Side-chain swaps in a minibinder against a Paenibacillus BRO family protein

The target was a BRO family protein from Paenibacillus.

Target sequence: MKVINFGHEIRFVEKSPGEWWAVLSDLSTALGLVAKKIKQRLPKEVLSKHPLPTTGGIQEMLIVNEYGIYETVFESRKKEAKDFKRWVKQLIRELRQSTGLEGFQVFRMLDKNKTHPIRTQ

Starting minibinder sequence: RKEKILKILEKMAKFLKKLIKESGGGGEEEENLVDSFFKKSMDRVEKEENPEEVVRPALSFLIRFFVFIISSSQ

In silico complex, binder last:
Amino acid sequence: MKVINFGHEIRFVEKSPGEWWAVLSDLSTALGLVAKKIKQRLPKEVLSKHPLPTTGGIQEMLIVNEYGIYETVFESRKKEAKDFKRWVKQLIRELRQSTGLEGFQVFRMLDKNKTHPIRTQ
Amino acid sequence: RKEKILKILEKMAKFLKKLIKESGGGGEEEENLVDSFFKKSMDRVEKEENPEEVVRPALSFLIRFFVFIISSSQ
């Protein structure tokens, strides 16, 4: 497993190739949000804990998958985040025109690209 | 279908480059990363039978790089 500090303020974890998770507290702080409130609003499936080095040693940190990153960004009141949200909504409409996907399915694509059920019980 | 997907990828690249410039902190290195990723993505759309498999990683890159830019401008 790799831990990549993608920016100065936000820690990212690549749990498997192409599967990126962000530390929720870092993400929330950068976006002007309270991590505890965001945790309560997110589905359990987009949350996990991951050991990360801190000044006090290795500690379990709450991380969110890429779907959780989108949802967290959409909660921000920062101008850049609001502009991003508005722009992404337009992008989703264009994706539906070209692929027939619903807006929810576009976000579910981020959830499904690594964990789709290959076998049935 | 391919034309629409290529257009969407181009819009993603343009959005990120505009954000880099507006943040005041980005440079040629960040713009080159965006250009490199989306050039590869567009080449894959030309080759892939299922362009949707290109869009998924592009959405991942989009949000991660957006967050990177936002955090750097703080």

However plausible they appear, the structures and binding effects described here were computed, and none was measured.

1. The first trial changed the binder's serine 71 to alanine and gave a predicted gain over the starting design. Both side chains rested against target Ile10 from helix 3, and binder Lys11 picked up a contact with target Leu91. Removing a hydroxyl from beside the nonpolar isoleucine probably improved the chemical match. The swap was kept.

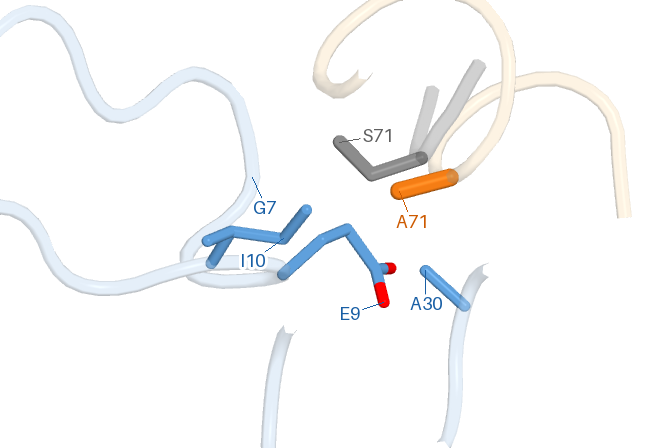
Serine 71 to alanine near target Glu9, Ile10 and Ala30, with the old side chain in gray, the new one in orange and target residues in blue. Each close-up shows one of several predicted models, with close polar atoms joined by dashes; some don't hold up in repeat predictions, and the text doesn't count them.

2. Swapping phenylalanine 15 to tyrosine in binder helix 1 made predicted binding stronger. The ring still lay against target Phe84 and Trp87, while its new hydroxyl formed a hydrogen bond to the backbone of Phe84. The benefit likely came from adding a polar interaction without sacrificing aromatic packing. Tyr15 was carried forward.

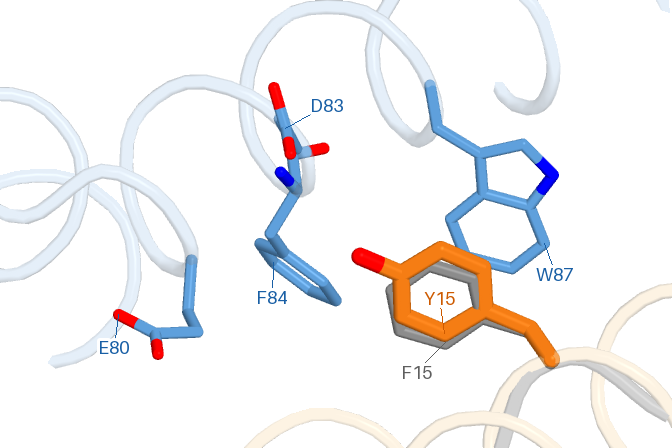
Phenylalanine 15 to tyrosine, beside target Phe84 and Trp87.

3. Changing valine 67 to glutamate in binder helix 3 caused a large predicted loss. Valine had nestled among target Ile10, Phe12 and Leu27, where burying a carboxylate would be expected to be costly. The variant could not be placed reliably on the target, so this explanation rested on the old contacts alone. Valine was retained.

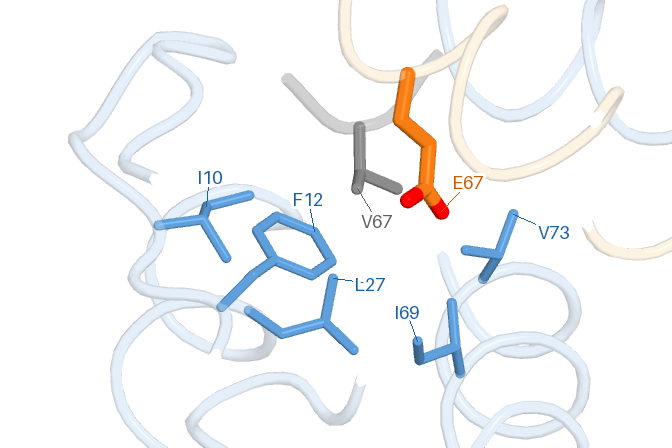
Valine 67 to glutamate, with target Ile10, Phe12 and Leu27.

4. With leucine 59 to methionine, also in binder helix 3, predicted binding stayed about the same. The backbone hydrogen bond to target Tyr70 persisted, and the flexible methionine added packing against target Tyr70 and Ile92. These extra contacts brought no evident advantage, and the swap was set aside.

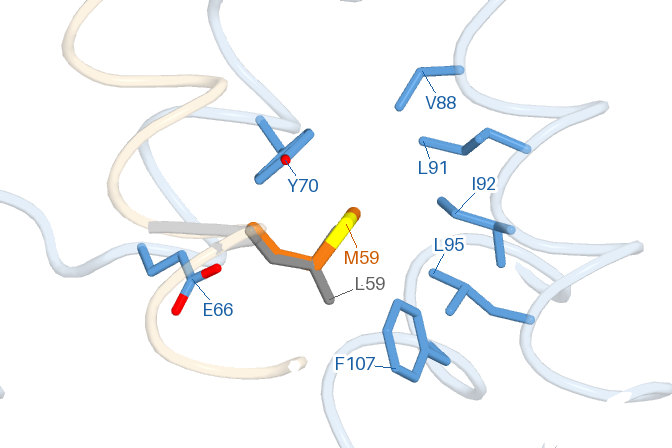
Leucine 59 to methionine, with target residues including Tyr70 and Ile92.

5. Two binder swaps, serine 23 to valine in helix 1 and phenylalanine 68 to threonine in helix 3, together produced a predicted gain. Ser23 had made no consistent contact, and valine only grazed target Glu80. Phe68 had lain against target Phe6 and Gly7, whereas threonine met Ile4 and Phe6. Binder Glu30 also gained contact with target Phe6, and binder Phe65 with target Ile4. A smaller residue at 68 may have let this stretch of the target settle closer, but neither swap was tested alone. Both were kept.

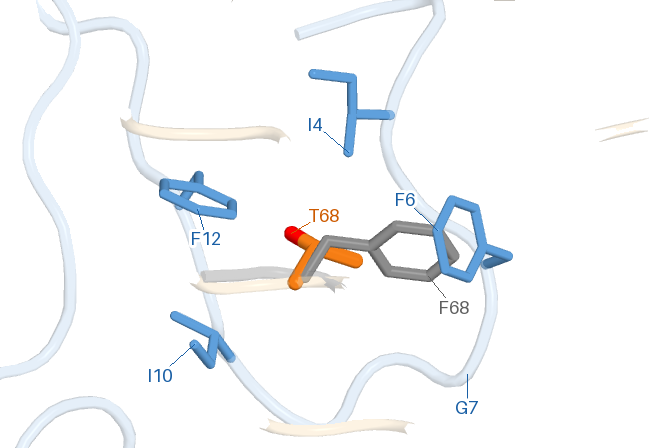
Phenylalanine 68 to threonine, near target Ile4, Phe6 and Gly7.

6. Predicted binding was weaker after the swap of arginine 1 to tryptophan at the binder's amino terminus. Arginine had brushed target Ser98, and tryptophan made only glancing contact with Ser98 and Thr99. The contacts did not clearly explain the loss, although a large ring may have been poorly sheltered by these small polar residues. The swap was dropped.

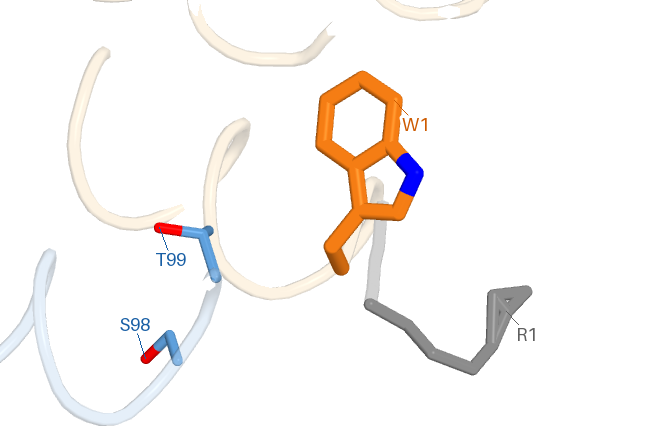
Arginine 1 to tryptophan, beside target Ser98 and Thr99.

7. Serine 72 to methionine, near the end of binder helix 3, left predicted binding essentially unchanged. Serine had lightly touched target Phe6 and Glu9; methionine skimmed only Glu9, and binder Glu30 lost contact with target Phe6. The longer side chain apparently found no pocket to fill, and serine stayed.

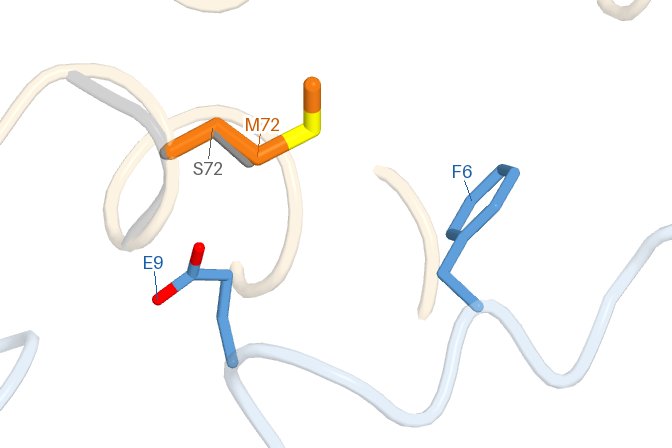
Serine 72 to methionine, with target Phe6 and Glu9.

8. A predicted loss followed the swap of phenylalanine 66 to alanine in binder helix 3. The ring had spanned target Val73, Glu80, Ala81 and Phe84, of which alanine reached only Phe84. Binder Leu59 and Val67 found new contacts, but binder Ala71 parted from target Ile10, and binder Gln74 lost its hydrogen bond to target Lys78. The ring seemed to fill a space that a methyl group could not, and Phe66 was retained.

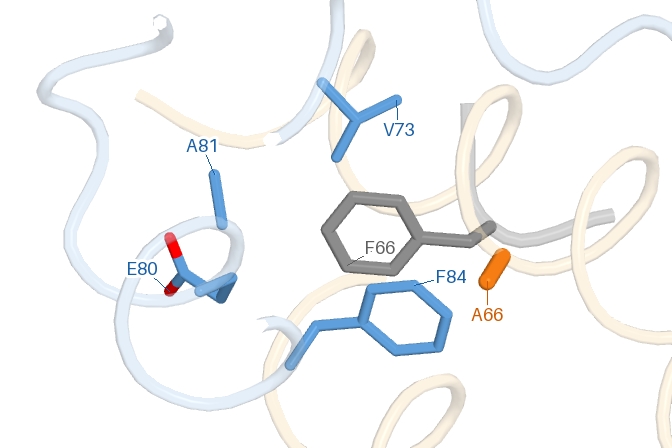
Phenylalanine 66 to alanine, among target Val73, Glu80, Ala81 and Phe84.

9. Changing phenylalanine 65 to tryptophan in the same helix made little predicted difference. Phenylalanine had contacted target Ile4 and Phe6, and tryptophan kept only Phe6. Elsewhere, binder Val55 reached target Leu101, and binder Ser72 formed a hydrogen bond with target Glu9. These changes may have offset one another, and the swap was not adopted.

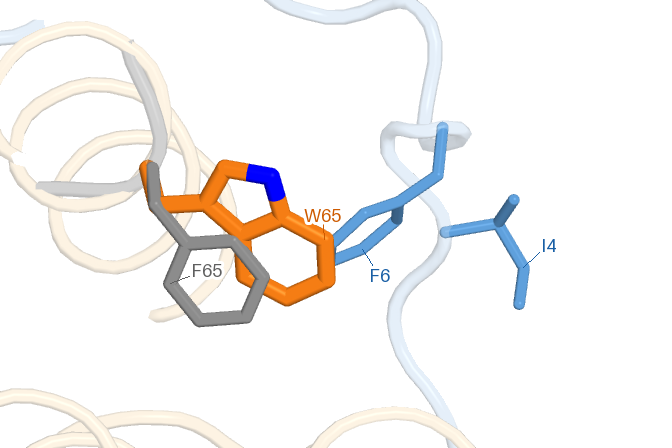
Phenylalanine 65 to tryptophan, beside target Ile4 and Phe6.

10. Glutamate 30 to glutamine, in binder helix 2, was predicted to bind about as well as the best design so far. Glutamate had leaned on target Phe6, whereas glutamine had no stable partner, and binder Phe65 lost contact with target Ile4. Neither the charge nor these contacts appeared to matter much. Glutamate remained.

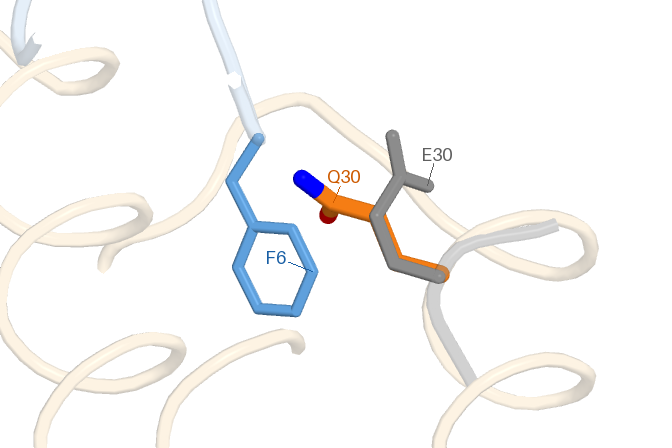
Glutamate 30 to glutamine, with target Phe6.

11. Pairing glutamate 30 to leucine in binder helix 2 with isoleucine 63 to leucine in helix 3 gave no clear predicted change. Leu30 preserved the contact with target Phe6. Leu63 still met target Ile69, Tyr70 and Phe84 but exchanged Val73 for Glu66. Binder Arg1 and Glu52 gained contacts, while the hydrogen bond from binder Leu59 to target Tyr70 and the contact of binder Phe65 with target Ile4 disappeared. A similarly sized aliphatic residue seemed tolerable at 63, although the paired swaps could have masked each other. Neither was kept.

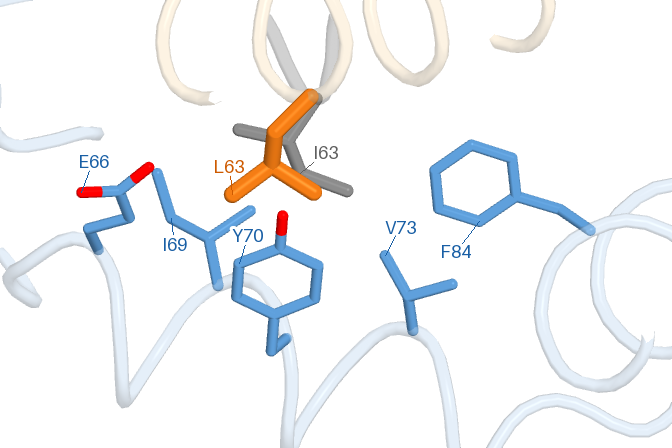
Isoleucine 63 to leucine, among target Glu66, Ile69, Tyr70, Val73 and Phe84.

12. Predicted binding held roughly level when phenylalanine 61 was changed to tyrosine in binder helix 3. Phenylalanine had rested on target Val3 and Ile4, whereas tyrosine made no lasting contact, and binder Ser72 settled against target Phe6. The lost packing was presumably either minor or compensated. The swap was left out.

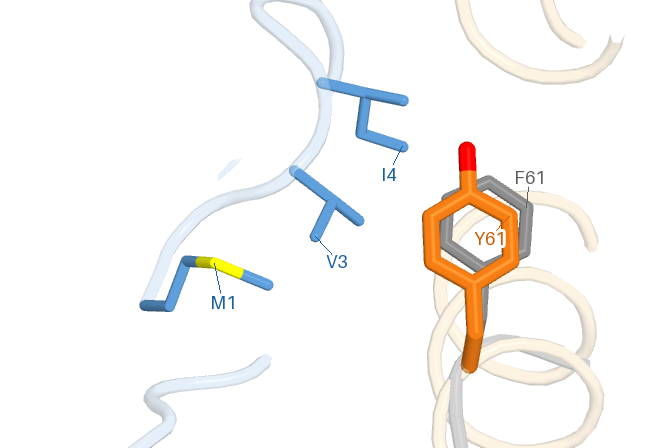
Phenylalanine 61 to tyrosine, with target Met1, Val3 and Ile4.

13. Glutamine 74 to asparagine, at the binder's carboxyl terminus, was neutral for predicted binding. Both residues formed hydrogen bonds to target Lys78 and to the backbone of target Ala30, suggesting that this terminal position could accommodate either length of amide. Glutamine stayed.

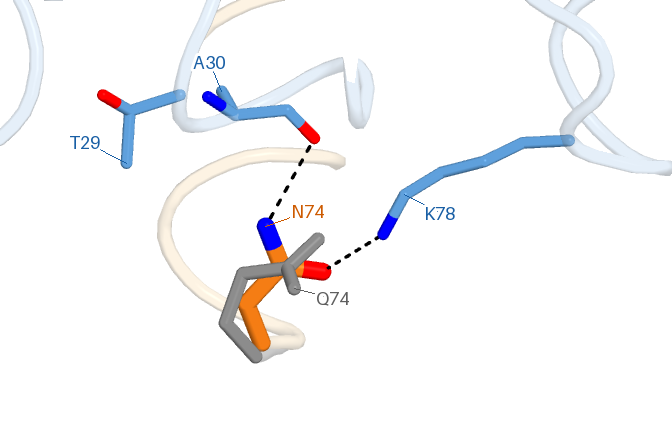
Glutamine 74 to asparagine, near target Ala30 and Lys78.

14. The combination of glutamate 22 to lysine in binder helix 1 and leucine 33 to arginine in helix 2 brought neither a predicted gain nor a loss. Glu22 had lacked a regular partner, and lysine put a positive charge near target Lys79. Leu33 had grazed target Val3 and Phe6, and arginine grazed only Phe6. Binder Glu30 and Phe65 lost their respective contacts with target Phe6 and Ile4. Both swapped positions were probably peripheral enough for solvent to soften the effects of charge. Neither swap was adopted.

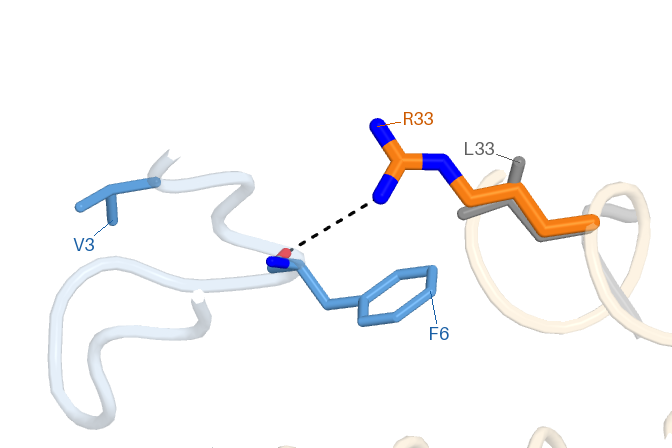
Leucine 33 to arginine, with target Val3 and Phe6.

15. Swapping leucine 62 to tryptophan in binder helix 3 made predicted binding much weaker. Tryptophan kept leucine's contacts with target Phe84 and Trp87 and added Val88. However, binder Lys11, Ile63 and Phe65 lost contact with target Leu91, Val73 and Ile4, respectively. The bulky indole may have wedged apart surfaces that already fitted closely. Leucine was retained.

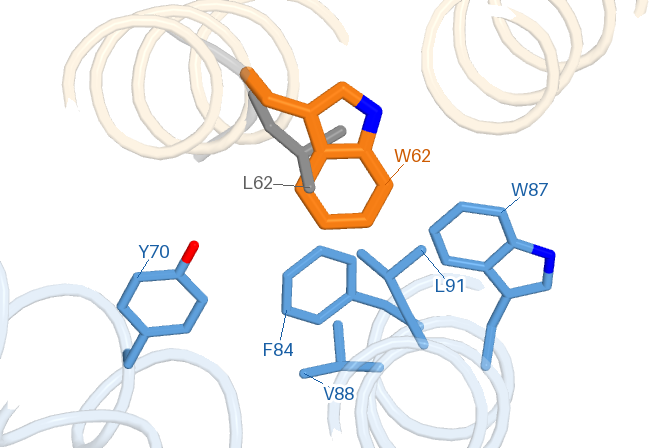
Leucine 62 to tryptophan, beside target Phe84, Trp87 and Val88.

16. Isoleucine 63 to tryptophan and arginine 64 to leucine, made together in binder helix 3, gave a large predicted loss. Ile63 had sat among target Ile69, Tyr70, Val73 and Phe84, and Arg64 had lain against target Phe12 and Trp20. No dependable bound arrangement emerged for the variant. Crowding at 63 and the loss of arginine's long reach across aromatic rings were both possible causes, which this trial could not separate. Both swaps were discarded.

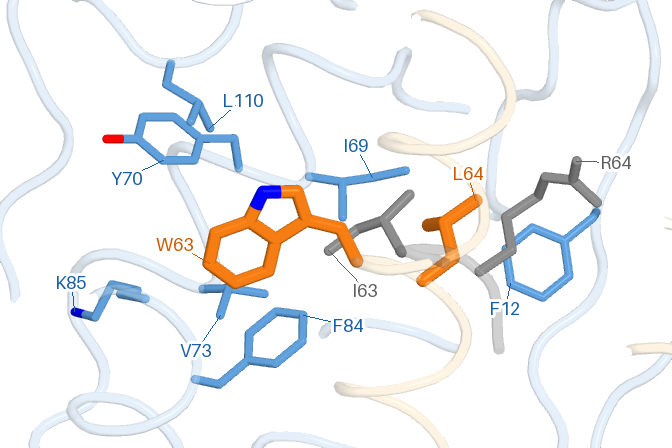
Isoleucine 63 to tryptophan and arginine 64 to leucine, with target Phe12, Ile69, Tyr70, Val73 and Phe84.

17. Predicted binding was far weaker with isoleucine 8 to valine in binder helix 1 and alanine 71 to phenylalanine in helix 3. Val8 kept contact with target Leu91 and Leu95 but no longer reached Glu94. Where alanine had met target Glu9 and Ile10, Phe71 lay against Ala30, Leu31 and Lys78. The binder shifted on the target, and among other changes its Phe66 lost contact with target Val73. The new ring may have been too large for alanine's niche, though a contribution from Val8 could not be excluded. Neither swap was kept.

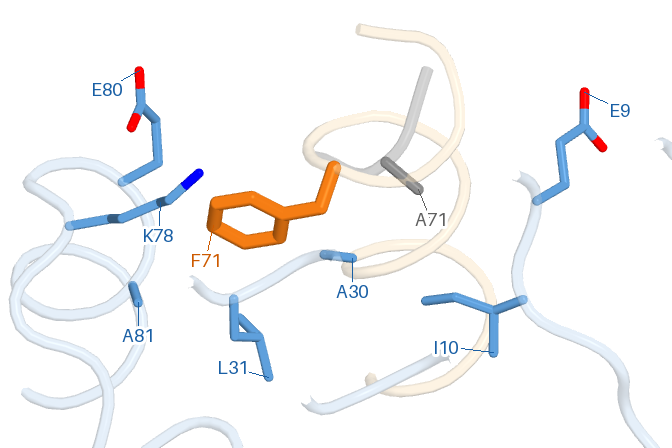
Alanine 71 to phenylalanine, with target Glu9, Ile10, Ala30, Leu31 and Lys78.

18. Leucine 59 to phenylalanine in binder helix 3 left predicted binding comparable to that of the best design so far. The backbone hydrogen bond to target Tyr70 survived, and the side chain traded target Leu110 for Leu91, Ile92, Leu95 and Val106. Meanwhile, binder Val55 lost contact with target Leu95, and binder Phe65 with target Ile4. As with methionine, the site seemed to accept another hydrophobic residue without rewarding its wider contacts. Leucine remained.

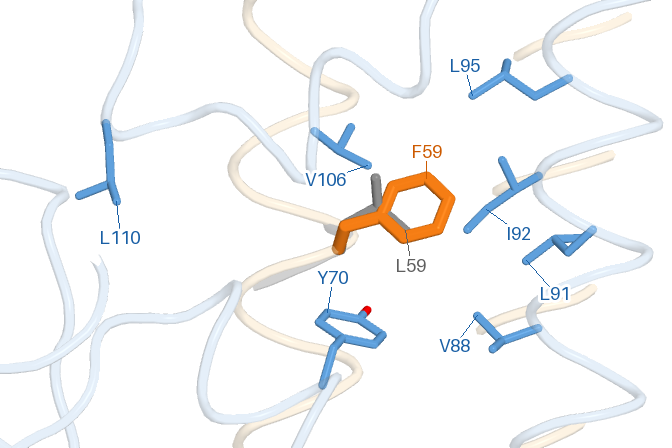
Leucine 59 to phenylalanine, among target Tyr70, Leu91, Ile92, Leu95, Val106 and Leu110.

The best design overall came from trial 5 and showed a large predicted gain over the start, with a confidently modelled interface. It combined serine 71 to alanine, phenylalanine 15 to tyrosine, serine 23 to valine and phenylalanine 68 to threonine.

Final minibinder sequence: RKEKILKILEKMAKYLKKLIKEVGGGGEEEENLVDSFFKKSMDRVEKEENPEEVVRPALSFLIRFFVTIIASSQ

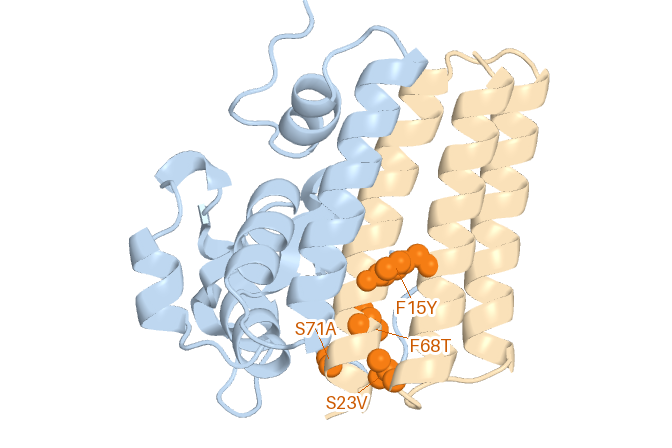
The whole final complex, with the target in pale blue, the binder in pale orange and the side chains that differ from the start as orange spheres.

The predictions favored a largely hydrophobic interface carried by binder helix 3, with side chains matched in size to the target surface. They preferred medium aliphatic residues at binder positions 62 and 63 against the target's Tyr70, Phe84 and Trp87 region, a phenyl ring at 66 beside target Val73 and Phe84, and a nonpolar residue at 67 against target Ile10, Phe12 and Leu27. Small, nonpolar alanine suited position 71, and binder Arg64 remained across target Phe12 and Trp20. From helix 1, binder Ile8 covered target Leu91 and Leu95, binder Lys11 formed a salt bridge with target Glu94, and tyrosine was favored at 15, where it both packed and hydrogen-bonded. The binder's Val23 and Thr68 were supported only as a pair.

The predictions argued against a negative charge at binder position 67, removal of the ring at 66, and tryptophan at 62 or 1. Large aromatics at 63 and 71 also looked unfavorable, although each was tried only alongside another swap. Extra contacts at 59 and most changes around the rim brought no predicted gain. What the predictions favored was a preserved, close hydrophobic fit, with a polar group added where the target offered it a partner.